Substitutions in a minibinder against putative 2'-deoxynucleoside 5'-phosphate N-hydrolase 1

The target is putative 2'-deoxynucleoside 5'-phosphate N-hydrolase 1: MKIYFAGSIRGGREDAALYQEIIDYLKNFGEVLTEHIGDPKLSHLGNDGESDAFIHNRDMEWLISSDIIVAEVTTVSMGVGYEIGRAVEMGKNVLCLFRPAKNKNLSAMIAGCPGVSLVEYAKPGDAKKAISAFLKGH

The starting binder is: SRDERESRNILRRLRFYLRMAESGDLTERQFAHLRRMARRIVDHARKKGLLSPEMERLFAETDRAYRESQ

No affinity or structure here has been measured; contacts and outcomes alike are computed predictions.

Does the mutant with Arg12→Ala and His44→Asp weaken or strengthen the binder's association with the target?

Result: It is predicted to weaken it greatly. In the starting binder, Arg12 in helix 1 lies against target Asn93, Phe134 and His138, while His44 in helix 2 rests on target Pro114. The mutant cannot be placed reliably on the target, and neither substitution can be blamed alone. The starting binder remains the parent sequence.

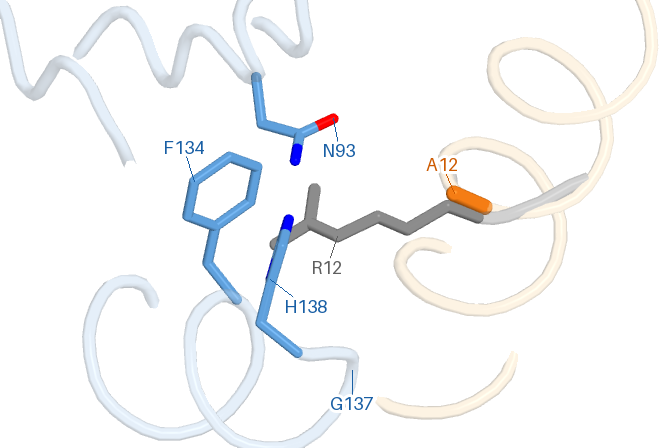
Binder Arg12→Ala near target Asn93, Phe134 and His138, with the old side chain gray, the new one orange and target residues blue. These views use one predicted model apiece and draw its polar contacts as dashes; some don't hold up in repeat predictions, and the text doesn't count them.

I'm tempted to drop His44→Val from the panel. Would that mean missing a better binder?

Result: No, drop it; predicted binding declines. Valine replaces the ring that meets target Pro114 with a short, branched side chain. No trustworthy bound arrangement emerges, so contacts cannot explain the decline. The starting interface may have little margin for change.

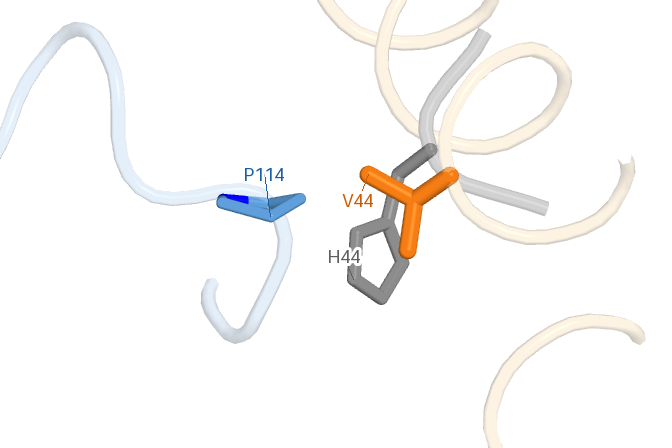
Binder His44→Val beside target Pro114.

If we introduce His33→Arg, should we expect the binder to improve?

Result: Yes, a large improvement is expected. His33, in binder helix 2, sits against target Leu118 and Glu120. Arginine keeps both contacts and adds a salt bridge to Glu120, so its reach and positive charge probably account for the gain. Elsewhere, binder Gln30 meets target Glu120 and binder Met37 meets target Ala111, while binder Arg12 leaves target Phe134. This mutant becomes the parent sequence.

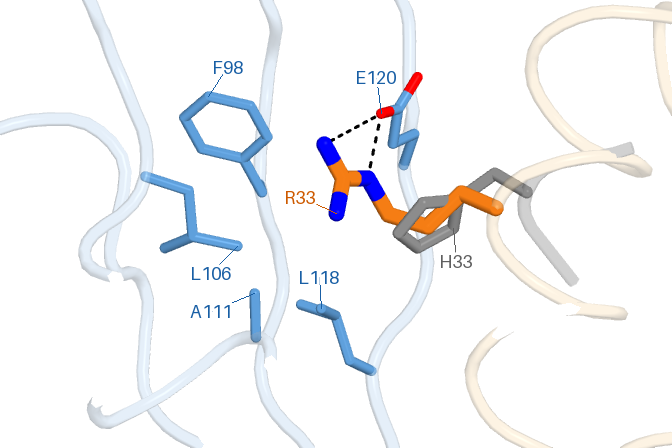
Binder His33→Arg with target Ala111, Leu118 and Glu120.

Is it true that Arg40→Leu would leave binding to the target unaffected?

Result: No, predicted binding rises sharply. Arg40, in binder helix 2, donates a hydrogen bond to the backbone of target Ala111. Leucine gives that up and settles against target Gly112, Cys113 and Pro114. This uncharged patch seems to suit a compact hydrophobic side chain better than a charged one that is costly to remove from water. Leu40 joins Arg33 in the parent sequence.

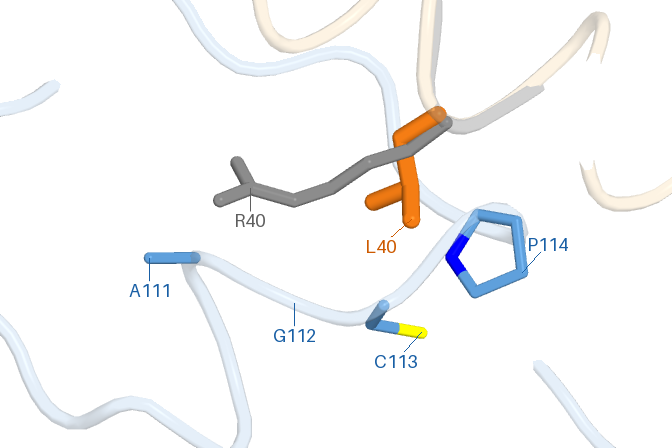
Binder Arg40→Leu with target Ala111, Gly112, Cys113 and Pro114.

Is the mutant with Gln30→Ala and Arg35→His something I'd regret ordering?

Result: Not really; modelled binding is about unchanged. In binder helix 2, Ala30 touches target Glu120 as glutamine does, and position 35 makes no lasting contact with either side chain. Binder Met20 gains target Val119, while binder Met37 and Leu40 lose target Ala111 and Cys113, respectively. Neither substitution is kept.

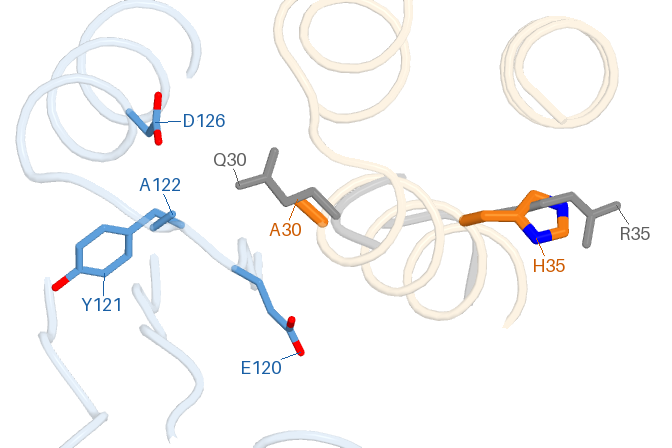
Binder Gln30→Ala and Arg35→His with target Glu120, Tyr121, Ala122 and Asp126.

Do Phe16→Trp and Tyr17→Met together disrupt the binder's association with the target?

Result: Yes, the predicted disruption is severe. Phe16, in binder helix 1, nestles among target Leu95, Ser117, Val119, Ala133 and Phe134. Tryptophan keeps these neighbors and adds a hydrogen bond to the backbone of target Ala130. Binder Met17, however, loses tyrosine's contact with target Ser117 and its hydrogen bond to the backbone of target Leu118. Losing that hold on the strand is a plausible cause, though the bulkier tryptophan may also contribute. The parent sequence stands.

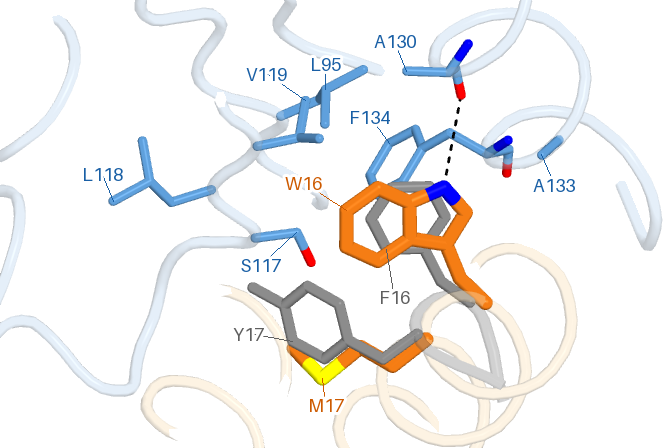
Binder Phe16→Trp and Tyr17→Met with target Leu95, Ser117, Leu118, Ala130 and Phe134.

Does Asp25→Trp weaken or strengthen the association?

Result: It is predicted to do neither. Asp25, in a binder loop, forms a salt bridge with target Lys129. Tryptophan instead spreads across target Tyr121, Asp126 and Lys129, while binder Met20 trades target Ala133 for Val119. The broader contact may offset the lost charge pair, or both may matter little. Asp25 stays.

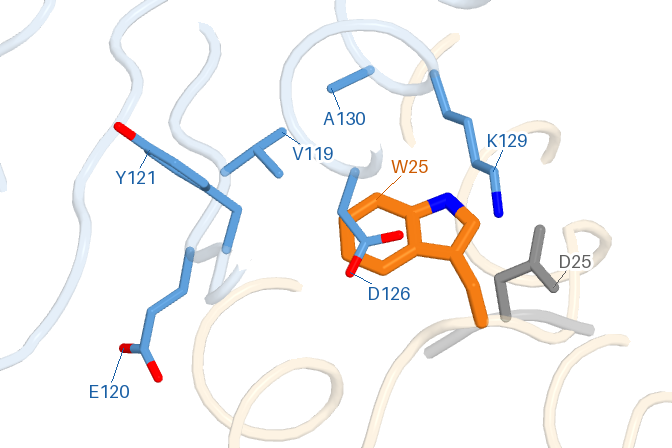
Binder Asp25→Trp with target Tyr121, Asp126 and Lys129.

I'm tempted to drop the mutant with Arg5→Met and Gln30→Ala. Would I miss a better binder?

Result: No, it is expected to bind about the same. Binder position 5 has no persistent target contact as arginine or methionine, and binder Ala30 again stays against target Glu120, suggesting that glutamine's amide is dispensable. Binder Ile41 gains contact with target Pro114 without evident benefit. The parent sequence is unchanged.

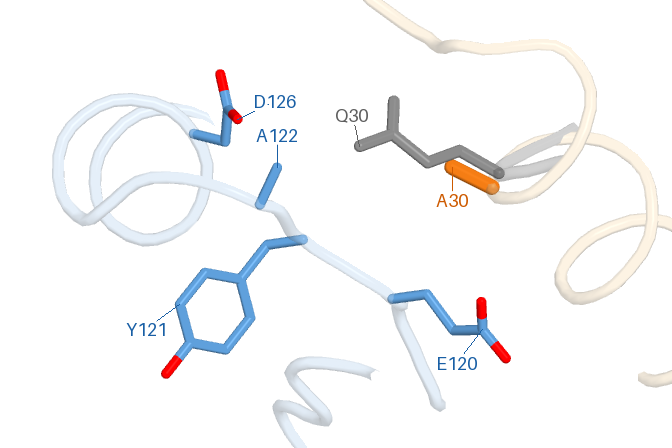
Binder Gln30→Ala with target Glu120, Tyr121, Ala122 and Asp126.

If we introduce Leu34→Val and Ile41→Val, should we expect the binder to improve?

Result: Yes, improvement is expected. Both substitutions shrink side chains in binder helix 2. Val34 grazes target Val119, where leucine has no stable target contact, and Val41 only brushes target Pro114, as isoleucine does. Binder Arg12 gains a hydrogen bond to the backbone of target Gly137, and binder Met20 trades target Ala133 for Val119. Binder Arg13 and Met37 lose target Val116 and Ala111, respectively. These contacts do not clearly explain the gain, which might reflect how the helices settle together. Both valines enter the parent sequence, with neither credited alone.

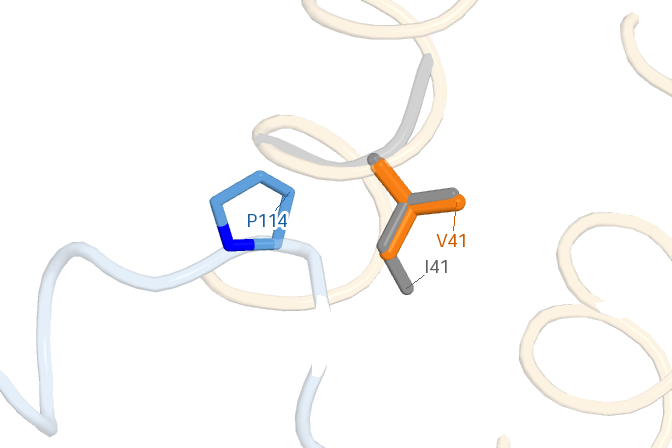
Binder Ile41→Val beside target Pro114.

Is it true that Arg13→Gln with Ser52→Thr would leave binding unaffected?

Result: Yes, computed binding is essentially unaffected. Arg13, in binder helix 1, hydrogen-bonds to the backbone of target Pro114 and lies against Gly115. Glutamine bonds to the backbone of target Pro114 and Val116, so a neutral polar group appears to serve. Binder loop position 52 has no regular partner on the target before or after. Binder Arg12 loses its bond to target Gly137, among other shifts. Neither substitution is carried forward.

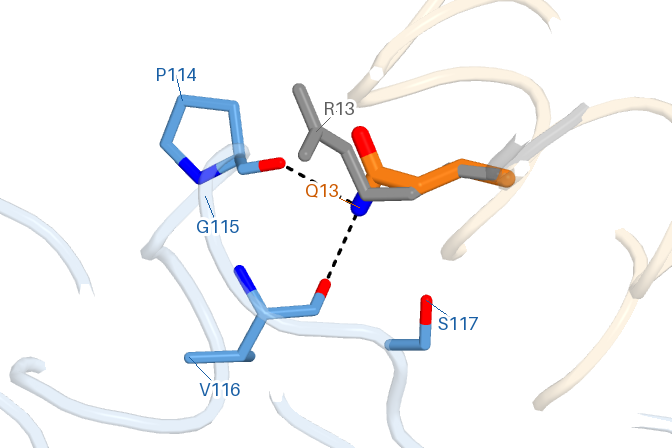
Binder Arg13→Gln with target Pro114, Gly115, Val116 and Ser117.

Is Arg13→Lys something I'd regret ordering, binding-wise?

Result: Not really; predicted binding holds level. Lysine lies along target Gly115 and Val116 without arginine's hydrogen bond to target Pro114, and binder Arg12 again releases target Gly137. Neither bond therefore seems essential. The parent sequence keeps Arg13.

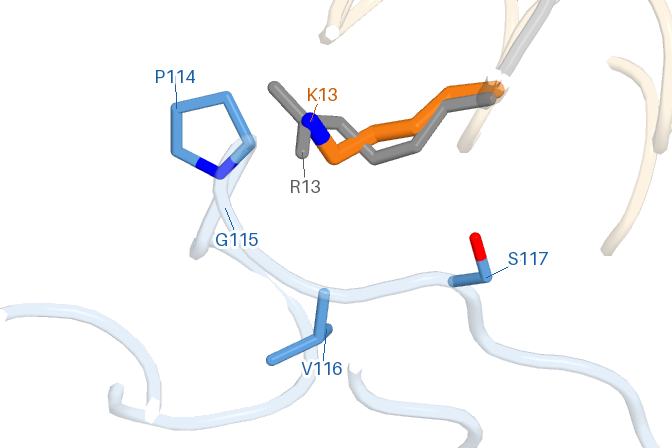
Binder Arg13→Lys with target Pro114, Gly115, Val116 and Ser117.

Do Phe16→Val and Arg29→Trp together disrupt the association?

Result: Yes, modelled association is badly disrupted, and no dependable complex emerges. Valine is probably too short to fill binder Phe16's hydrophobic site among target Leu95, Val119 and Phe134. Arg29, in binder helix 2, touches target Pro100 and forms a salt bridge with target Glu120, which tryptophan cannot reproduce. This mutant does not separate the two effects, and it is set aside.

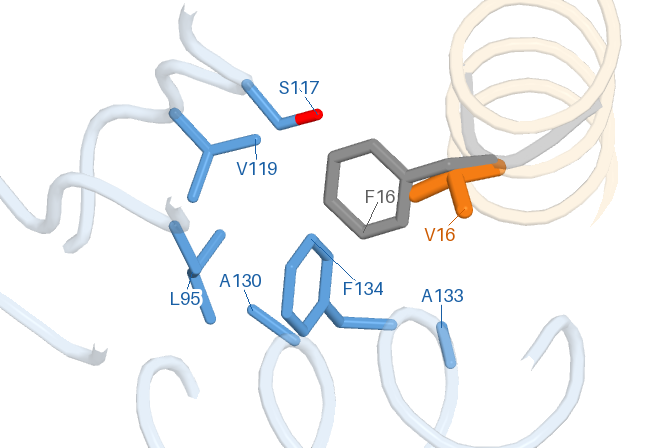
Binder Phe16→Val, overlaid on the parent sequence's pose, with target Leu95, Val119, Ala133 and Phe134.

Does His44→Asp by itself weaken or strengthen the association?

Result: Neither, according to the prediction. Aspartate rests on target Pro114 as histidine does, so the ring appears unnecessary here. The earlier decline with Arg12→Ala and His44→Asp could reflect the alanine, the combination or the less favorable starting sequence. The binder keeps His44.

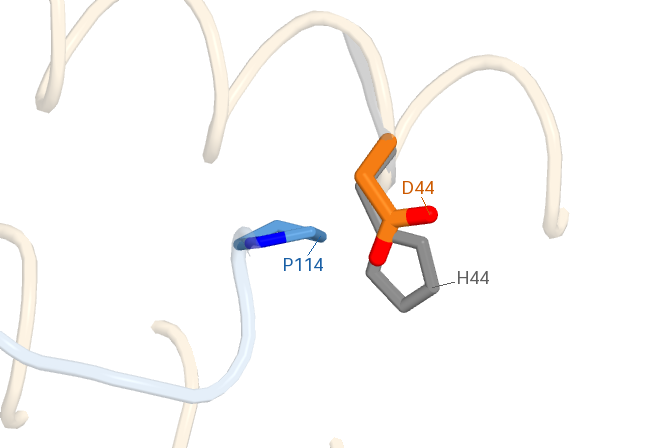
Binder His44→Asp beside target Pro114.

I'm tempted to drop Met37→Tyr from the panel. Would that mean missing a better binder?

Result: No, drop it; predicted binding falls steeply. Met37, in binder helix 2, leans on target Leu118. Tyrosine retains that contact and adds a hydrogen bond to target Glu120, but binder Tyr17, Arg29 and Arg33 lose their packing against target Ser117, Pro100 and Leu118, respectively. The rigid ring probably displaces its neighbors, costing more than the new bond returns.

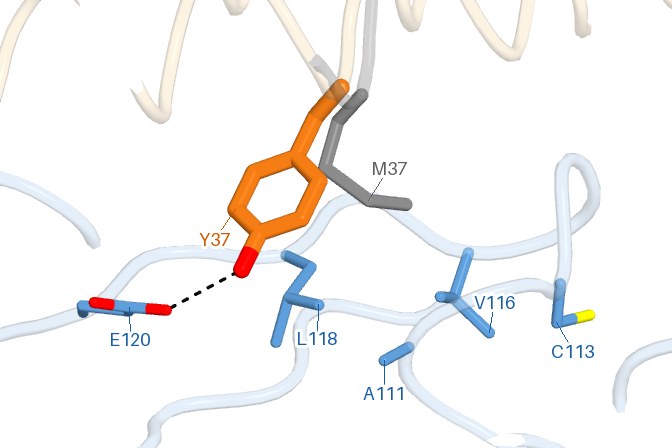
Binder Met37→Tyr with target Ala111, Val116, Leu118 and Glu120.

If we introduce Arg29→Asn, should we expect the binder to improve?

Result: No, expect no meaningful change. The shorter, neutral asparagine loses target Pro100 and the salt bridge to target Glu120, which it only skims. Binder Arg33 may be partner enough for that charge. This tolerance points toward Phe16→Val as the trouble in the earlier pair, although Arg29→Trp is untested alone. Arg29 stays.

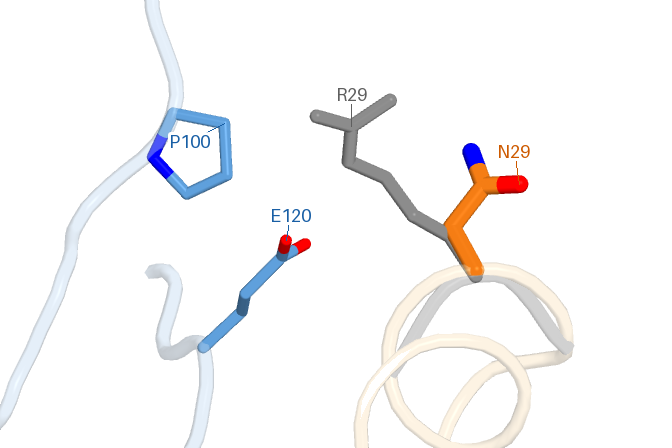
Binder Arg29→Asn with target Pro100 and Glu120.

Is it true that Arg12→Gly would leave binding unaffected?

Result: Yes, predicted binding is much the same. Glycine gives up arginine's contact with target Asn93 and its hydrogen bond to the backbone of target Gly137, suggesting that they contribute little here. Binder positions 12 and 44 thus each tolerate a substitution in this parent sequence, leaving their joint decline in the starting binder unresolved. Arg12 is retained.

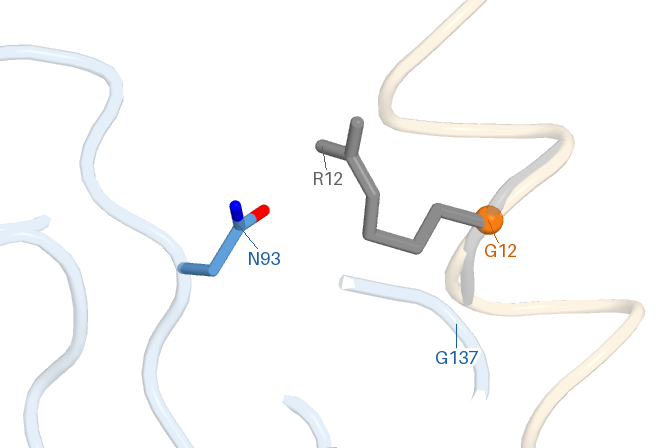
Binder Arg12→Gly with target Asn93 and Gly137.

The best design of the series, predicted to bind far better than the start, carries His33→Arg, Leu34→Val, Arg40→Leu and Ile41→Val: SRDERESRNILRRLRFYLRMAESGDLTERQFARVRRMARLVVDHARKKGLLSPEMERLFAETDRAYRESQ

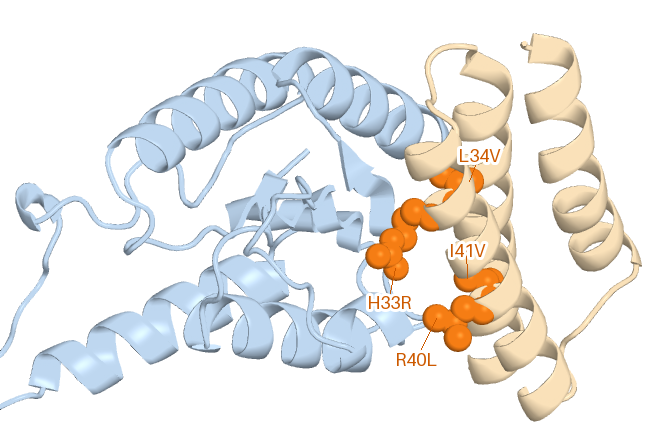
The whole final complex, with the target pale blue, the binder pale orange and the side chains that differ from the start as orange spheres.

The predictions most clearly favor a long, positive side chain at binder position 33, paired with target Glu120, and a hydrophobic one such as leucine at binder position 40, against target Gly112 to Pro114. They also favor flexible methionine at binder position 37, beside target Leu118, and valines at binder positions 34 and 41 as a pair. In helix 1, they support keeping binder Phe16 in its hydrophobic site and binder Tyr17 bonded to the target strand, although that evidence comes from paired substitutions.

Binder positions 12, 13, 25, 29, 30 and 44 accept certain replacements once Arg33 and Leu40 are present, but tolerance may not transfer between backgrounds. The predictions argue against tyrosine at binder position 37, Phe16→Trp with Tyr17→Met, Phe16→Val with Arg29→Trp and, in the starting binder, His44→Val or Arg12→Ala with His44→Asp. On this target, they do not favor adding a hydrogen bond at the expense of the surrounding fit.